Designing a minibinder against a bacterial AraC family protein

The target is a bacterial protein annotated as an AraC family transcriptional regulator, and the sequence used here may be just one domain of it. Its site is a surface of strands and adjoining loops, where aromatic side chains lie among charged ones.

Target sequence: MLSRTLVAIILAPIVASAGPIDEAIPEPWFKNGASPAKDHCLAGIDTEVEDSGSPNLSLKCAEAVEGFVGIMQSFAADNYLGKRLSFSALVKSEEIEGGWGGLWMRVDGRDRRVIAFDNMQNRSITGTTNWSRYSVVLDVPEDATDVAFGTLMSGKGQLWIAELKLEPVNHETPTTDRKKKLEPGNLGLKR

Starting binder sequence: SKMTKAMKERDVAFKAEMKTLRKERKEVRAEAKRSGDYEGAKKILFQIPLAMVEAIMLNQPIR

Predicted structure:
């Protein structure tokens, strides 16, 4: 009789190794993505990380399926017109395979025209990585109407973000989006 | 819900791009199977899903 009670106490350390994701995402954040991954993957708060003192958002996919899952919000650009806007967060990953993860931001103008976009695909997060700070930095021109930002992953594995910051920065901080070439070069044919 | 002509044209272009990417992925998988060259196919098969995610993210509403 007493040995069964002791076995239950010994099982307590197993609970500390696997915190469930609470899918009640705090407003104004919400789940986004593309199916089937949006439907397959969990998005929310890792309760073990939260209980250890770190407010967080997490994405977890048990299998690599097509599409992606994310957590995002959007807001009107009005207070950021003419500014360079930086979204940064600490990001951790565990066994991301068959896909990748990252932060993202999008700046829209009228008629939903995309002015600027970066989802970190040229510096994608894979595998297992410790907490490191990443940034997405975009200009918000005077004709912008909306800004959206968040995190995403595809494939299997888990991603966490924490210590989120969204703030104007000066123009010494370079933007991170891929830019199309707007001017020709080397008309002088220098070698 | 109110779509302009420009938004409708972008949606048509998006759907065409997705169809092209799916066809390219299918062709790359088929060629890898025929040739046995899975190393070359790995890079392309990783890049095609990245392009698909980008296209979707650029086309989705953000409200």
């Amino acid at each position: 009789m007493l040995s069964r009670t002791l076995v239950a106490i010994i099982l307590a350390p197993i609970v500390a190794s696997a915190g469930p994701i609470d899918e009640a995402i705090p407003e104004p954040w919400f789940k986004n993505g593309a199916s089937p991954a949006k439907d397959h993957c969990l998005a929310g708060i890792d309760t073990e990380v939260e209980d250890s003192g770190s407010p967080n958002l997490s994405l977890k996919c048990a299998e690599a399926v097509e599409g992606f899952v994310g957590i995002m919000q959007s807001f009107a650009a009005d207070n950021y017109l003419g500014k360079r806007l930086s979204f940064s967060a600490l990001v951790k990953s565990e066994e991301i395979e068959g896909g990748w993860g990252g932060l993202w931001m999008r700046v829209d103008g009228r008629d939903r025209r995309v002015i600027a976009f970066d989802n970190m695909q040229n510096r994608s997060i894979t595998g297992t990585t410790n907490w490191s700070r990443y940034s997405v930095v975009l200009d918000v021109p005077e004709d912008a109407t909306d800004v959206a930002f968040g995190t995403l992953m595809s494939g299997k594995g888990q991603l966490w973000i924490a210590e989120l910051k969204l703030e104007p920065v000066n123009h010494e901080t370079p933007t991170t989006d891929r830019k199309k070439k707007l001017e020709p070069g080397n008309l002088g044919l220098k070698r | 819900s109110k779509m302009t002509k420009a938004m409708k044209e972008r949606d048509v272009a998006f759907k065409a791009e997705m169809k092209t990417l799916r066809k390219e992925r299918k062709e790359v998988r088929a060629e890898a199977k025929r040739s046995g060259d899975y190393e070359g196919a790995k890079k392309i098969l990783f890049q095609i899903p990245l392009a698909m995610v980008e296209a979707i993210m650029l086309n989705q509403p953000i409200r």

The binder has 63 residues, forming two helices and a short tail. All structures and binding effects here are computed from modelled interfaces, not measured. Each step makes one or two replacements in the incumbent, the best design so far, which at first is the starting binder.

Q: Does the binder bind better with Glu54 to Asn and Met57 to Arg?

A: No, it is predicted to bind far worse, and no reliable complex emerges. In the binder's second helix, Glu54 forms a salt bridge with target Arg178, while Met57 lies against target Phe68, Trp104, Phe117, Asn119 and Leu152. Asparagine gives up the negative charge, and arginine brings a positive one into mostly nonpolar surroundings. Either could be responsible.

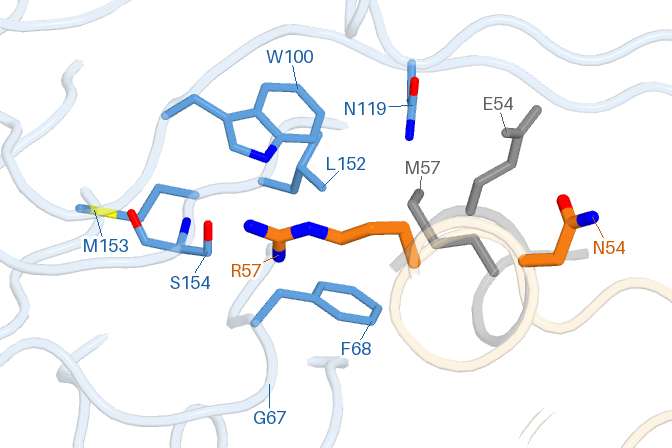
Met57 to Arg and Glu54 to Asn, overlaid on the incumbent's pose near target Phe68, Asn119 and Leu152, with old side chains gray, new ones orange and target residues blue. Dashes in these pictures mark polar contacts in a single prediction; only those that persist from model to model count as bonds in the text.

Q: What do Arg25 to Tyr and Val53 to Ile do to affinity?

A: Predicted affinity falls sharply, leaving no trustworthy pose. Binder Arg25, in the first helix, pairs with target Glu66, and Val53, in the second, touches target Phe68. Tyrosine cannot keep the salt bridge, and isoleucine may crowd the aromatic ring, but this step cannot separate the two effects.

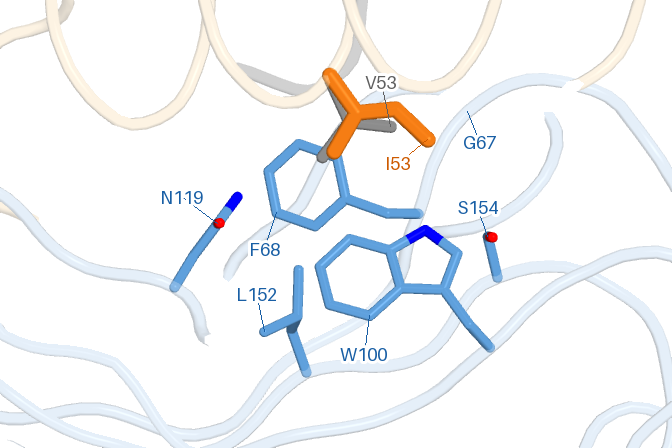
Val53 to Ile, overlaid on the incumbent's pose near target Phe68, Trp100 and Leu152.

Q: If built, would a variant with Leu50 to Tyr and Ile62 to Gln beat the incumbent?

A: Probably not; it is expected to fall far short, and its placement is uncertain. Binder Leu50, in the second helix, rests on target Trp100 and Gln121. Ile62, in the tail, meets target Arg106, Asp108, Asp146 and Ala148, and its backbone hydrogen bonds to target Ser74. Extra bulk at the first position or extra polarity at the second might spoil the fit.

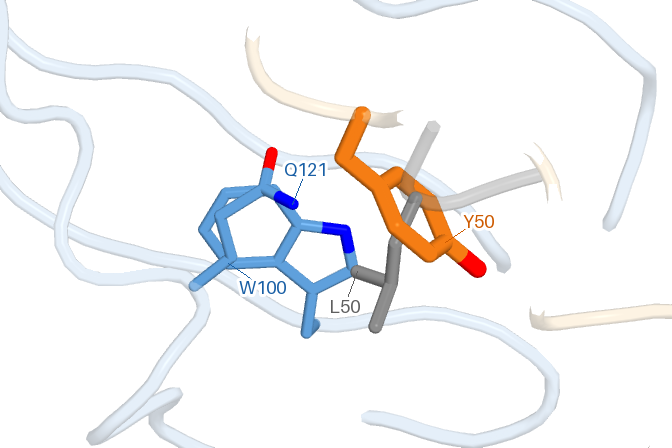
Leu50 to Tyr, overlaid on the incumbent's pose beside target Trp100 and Gln121.

Q: Will Ile62 to Leu let the binder engage the target more strongly?

A: No, about as strongly, by prediction. Leucine keeps the tail's contacts except the one with target Asp146, as suits a side chain of similar size and character. Elsewhere, binder Leu50 gains a backbone hydrogen bond to target Gln121 and binder Arg63 reaches target Phe30, while binder Met7 leaves target Arg112. The incumbent stays.

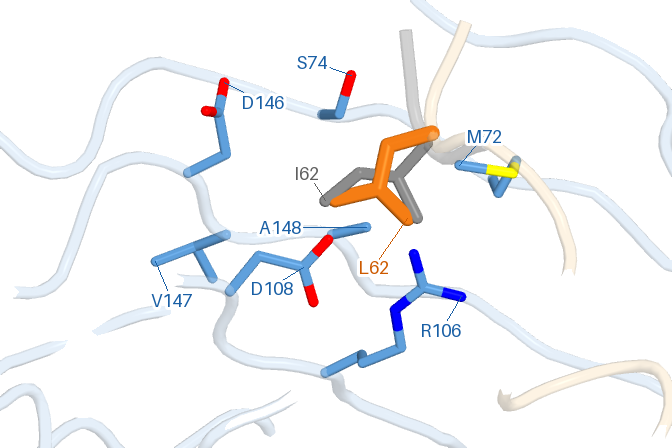
Ile62 to Leu, among target Ser74, Arg106, Asp108, Asp146 and Ala148.

Q: Is the pair Leu50 to Met and Leu58 to Val affinity-enhancing, affinity-reducing or neutral?

A: Neutral, as modelled. Methionine, flexible and nonpolar, still covers target Trp100 and Gln121. Binder Leu58, at the end of the second helix, touches target Val114 and Phe117, whereas the shorter valine reaches only Phe117. Binder Ile62 also loses its links to target Ser74 and Asp146. These losses seem affordable, but neither replacement is kept.

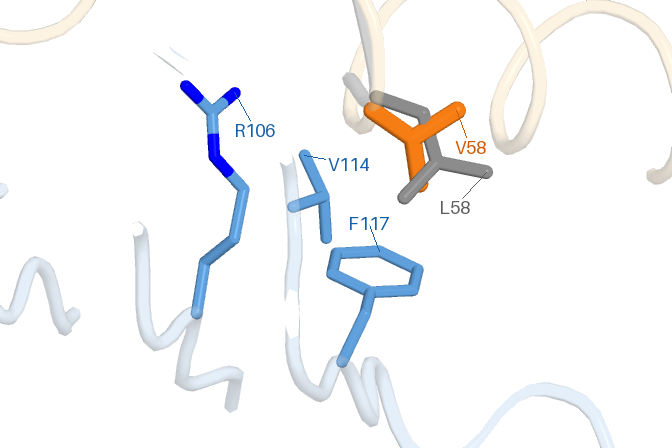
Leu58 to Val, near target Arg106, Val114 and Phe117.

Q: Is the binder worse than the incumbent after Met57 to Tyr?

A: Yes, it is predicted to bind far worse, with no dependable pose. Methionine can bend to fit among target Phe68, Trp104, Phe117 and Leu152, while tyrosine brings a broad, rigid ring and a hydroxyl. Together with the arginine variant, this suggests a pocket that needs a slim, nonpolar occupant.

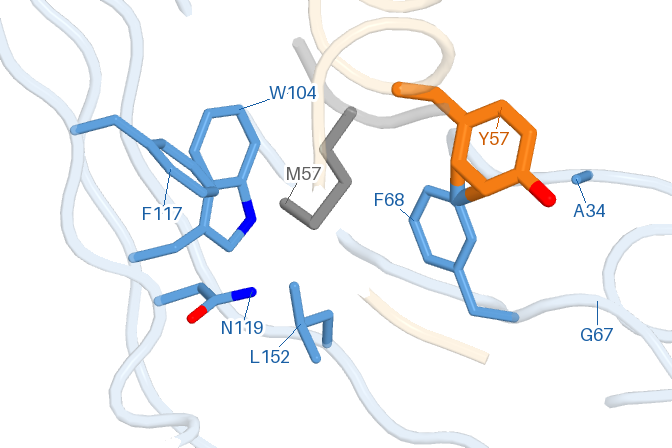
Met57 to Tyr, amid target Phe68, Trp104, Phe117, Asn119 and Leu152.

Q: Does the binder bind better with Asp11 to Glu and Ile62 to Leu?

A: No, far worse in the prediction, which yields no convincing complex. Since the leucine is tolerated alone, suspicion falls on Glu11 or on the combination. Yet binder Asp11, in the first helix, has no lasting contact with the target, so the contacts do not explain this result.

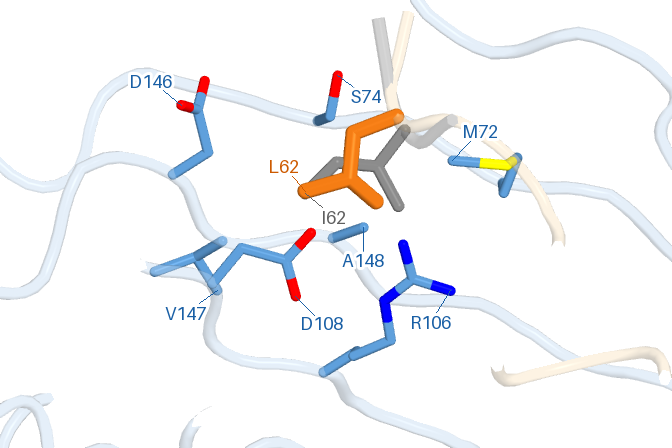
Ile62 to Leu, near target Met72, Ser74, Arg106 and Asp108.

Q: What is the effect of Arg10 to Gln on affinity?

A: Computed affinity decreases greatly, and the binder has no well-defined position. Arg10, in the binder's first helix, hydrogen bonds to the backbone of target Asp111. Glutamine can donate hydrogen bonds too, but it is shorter and uncharged, so reach or charge probably matters at this acidic loop residue.

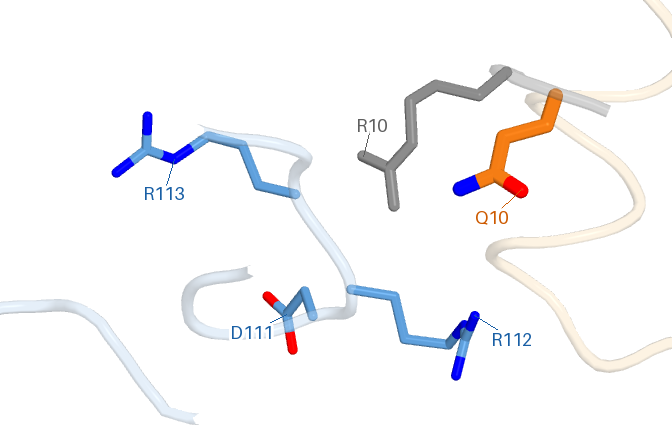
Arg10 to Gln, overlaid on the incumbent's pose beside target Asp111, Arg112 and Arg113.

Q: Would a Leu58 to Phe variant beat the incumbent?

A: Probably not; it is predicted to fall well short, without a credible pose. An aromatic ring might seem a natural partner for target Phe117 and Val114. But with the smaller valine tolerated here, the likely reading is that a bulky, rigid ring does not fit.

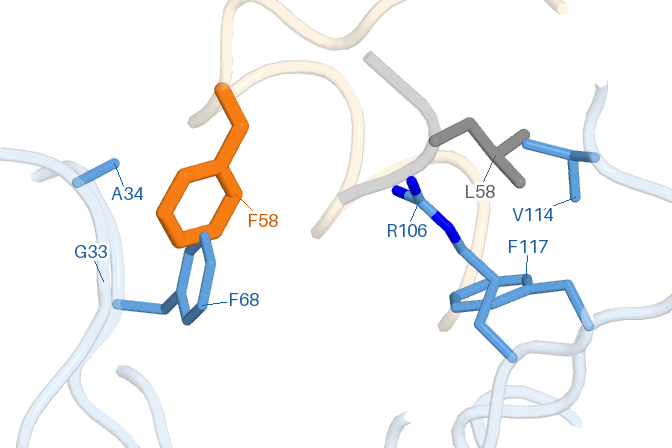
Leu58 to Phe, overlaid on the incumbent's pose near target Arg106, Val114 and Phe117.

Q: Will Leu58 to Lys and Gln60 to Met let the binder engage more strongly?

A: Yes, more strongly, the prediction says. Binder Lys58 lets go of target Val114 but stays on Phe117, plausibly through its flexible hydrocarbon stem. In the tail, Met60 trades glutamine's hydrogen bond to the backbone of target Gly33 for packing against target Trp104, and keeps its own backbone bond to target Arg106. Binder Arg10 also gains contact with target Arg113, while Ile62 loses contact with Arg106.

Covering tryptophan with a nonpolar side chain is an appealing explanation, but neither replacement is tested alone. Both are carried forward in the new incumbent.

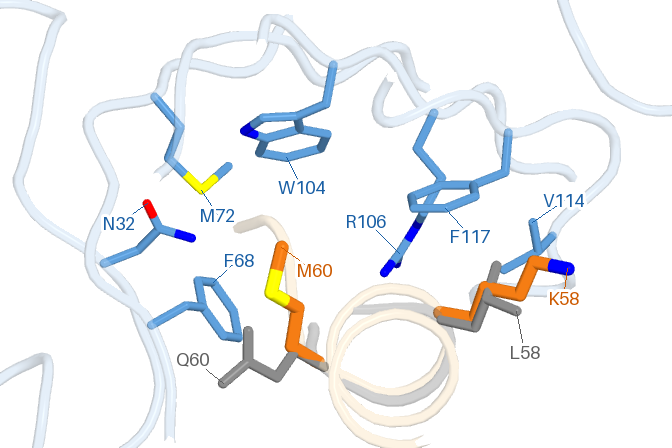
Gln60 to Met and Leu58 to Lys, near target Trp104, Arg106, Val114 and Phe117.

Q: Is Met7 to Glu affinity-enhancing, affinity-reducing or neutral?

A: It is predicted to be neutral. Like methionine, glutamate at this spot in the binder's first helix touches target Asp111, and it adds a salt bridge to target Arg112. The cost of shedding water, or of sitting near an aspartate, may cancel that gain. Met7 stays.

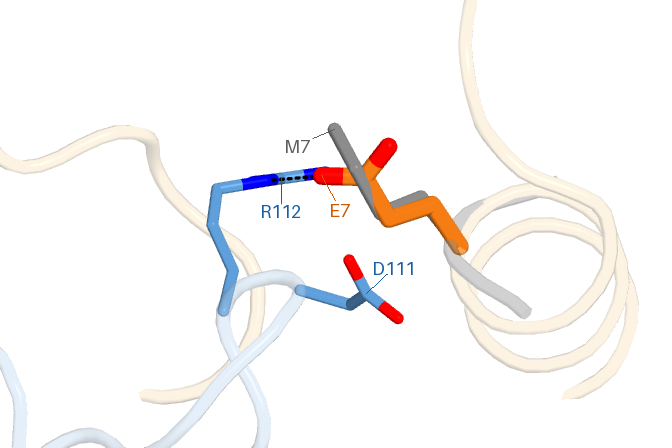
Met7 to Glu, beside target Asp111 and Arg112.

Q: Is the binder worse after Arg10 to Gln and Leu50 to Lys?

A: Yes, its modelled binding is far worse, with no settled arrangement on the target. Binder Arg10 now engages target Asp111 and Arg113, and Leu50 lies on target Trp100 and Gln121. A charge may be unwelcome at position 50, but Arg10 to Gln alone already undoes the starting design, so the lysine cannot be judged.

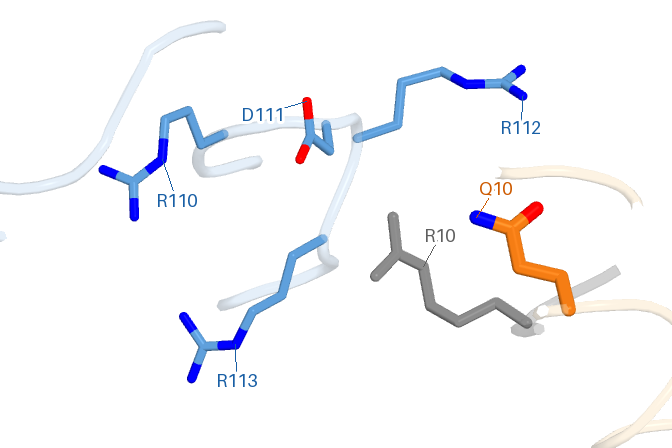
Arg10 to Gln, overlaid on the incumbent's pose near target Asp111, Arg112 and Arg113.

Q: Does the binder bind better with Arg25 to Glu?

A: No, predicted binding is about the same. The salt bridge to target Glu66 disappears and the glutamate finds no regular partner, while binder Lys58 picks up target Val114. The bridge therefore looks dispensable, and the earlier loss with Tyr25 and Ile53 more likely involves one of those new side chains. The incumbent is unchanged.

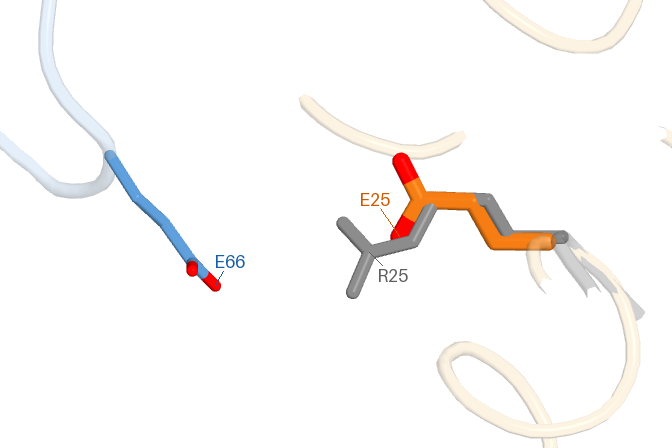
Arg25 to Glu, with target Glu66.

Q: How does Arg63 to His affect affinity?

A: There is no discernible effect on computed affinity. The binder's last residue forms a salt bridge with target Asp146 in the starting design, but in the incumbent it only grazes that residue and Ser74. Histidine rests against Asp146, apparently exchanging one minor contact for another, and is not adopted.

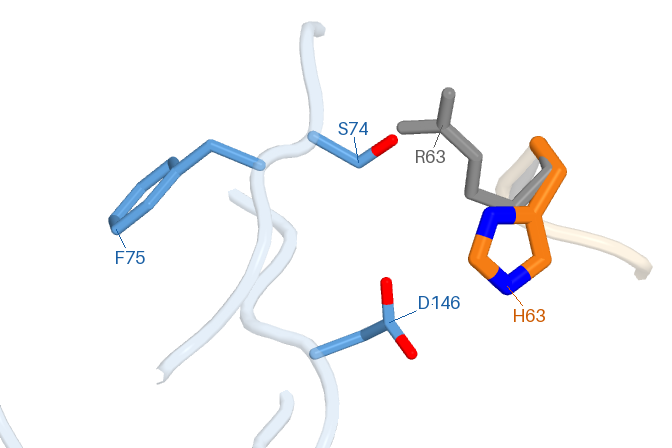
Arg63 to His, near target Ser74, Phe75 and Asp146.

Q: Would a variant with Met7 to Glu and Ile56 to Gln beat the incumbent?

A: Probably not; they are expected to be even. Binder Glu7 again pairs with target Arg112. In the second helix, Gln56 lies on target Ala34 and Phe68 just as isoleucine does, which suggests some room for polarity. Binder Arg22 gains a salt bridge to target Glu66, Met52 touches the same residue, and Glu54 hydrogen bonds to target Gln121. These additions bring no net advantage, and the incumbent stands.

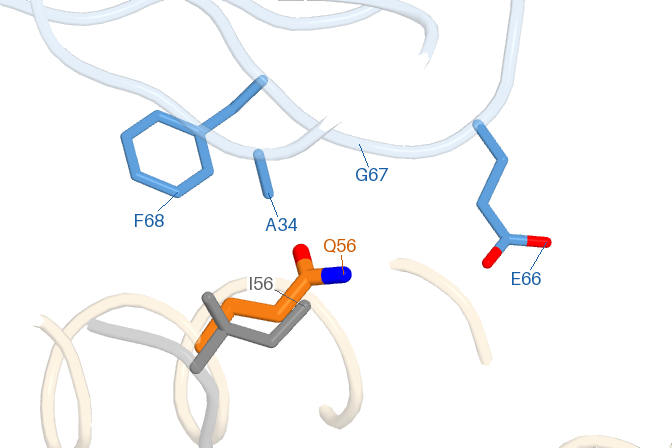
Ile56 to Gln, near target Ala34, Glu66 and Phe68.

Q: Will Pro49 to Leu let the binder engage more strongly?

A: Yes, it is predicted to engage more strongly. Binder Pro49 has no persistent target contact, and leucine only brushes target Gly98, Gly99, Trp100 and Ser154. The firmer gains come nearby: binder Phe46 settles onto target Gly99 and Trp100, and Glu54 hydrogen bonds to target Gln121. Proline lacks the backbone NH that helical hydrogen bonding needs, so replacing it may let the second helix seat better. Leu49 is kept.

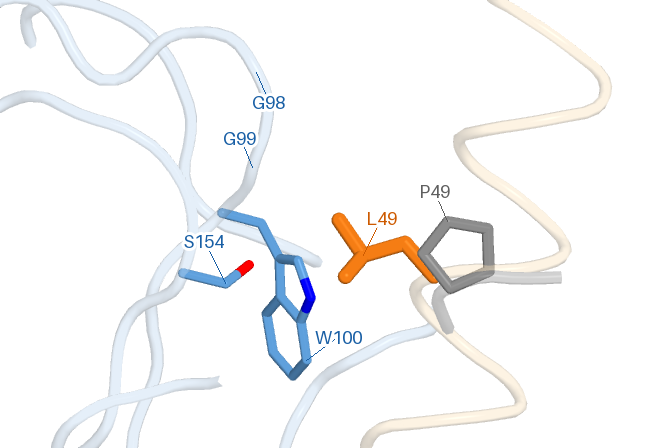
Pro49 to Leu, near target Gly98, Gly99, Trp100 and Ser154.

This variant is the best overall, carrying Pro49 to Leu, Leu58 to Lys and Gln60 to Met. It is predicted to bind far better than the starting design, and its interface is modelled with confidence.

Final binder sequence: SKMTKAMKERDVAFKAEMKTLRKERKEVRAEAKRSGDYEGAKKILFQILLAMVEAIMKNMPIR

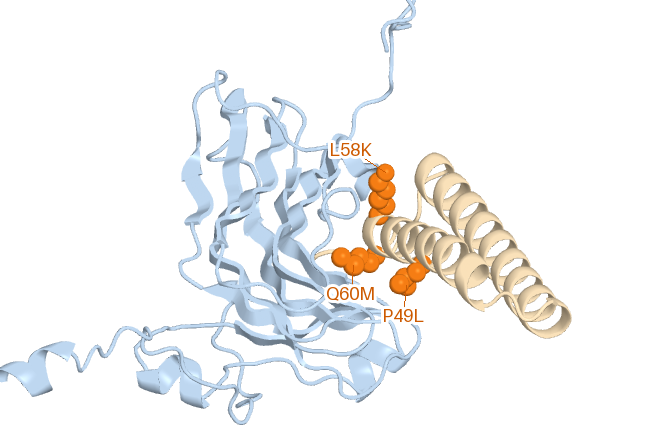
The whole final complex, with the target pale blue, the binder pale orange and the side chains that differ from the start as orange spheres.

What, then, does this target want? The predictions favor a largely nonpolar helix face and tail laid over its aromatic residues. Binder Met57 supplies a slim, flexible side chain for the pocket among target Phe68, Trp104, Phe117 and Leu152. Around it, binder Phe46 and Leu50 cover target Trp100, Val53 and Ile56 meet Phe68, and Met60 meets Trp104. Leucine is favored over proline at binder position 49, and either isoleucine or leucine serves at 62. Position 58 accepts leucine, valine or lysine against target Phe117.

Among polar contacts, the predictions favor keeping binder Arg10 at the backbone of target Asp111. Binder Glu54 against target Arg178 and Gln121 is also worth preserving, though it is never changed alone. They disfavor tyrosine at 57, phenylalanine at 58 and glutamine at 10 and, less certainly, arginine at 57 and glutamate at 11. Adjusting charges at binder positions 7, 25 and 63 brings little predicted benefit.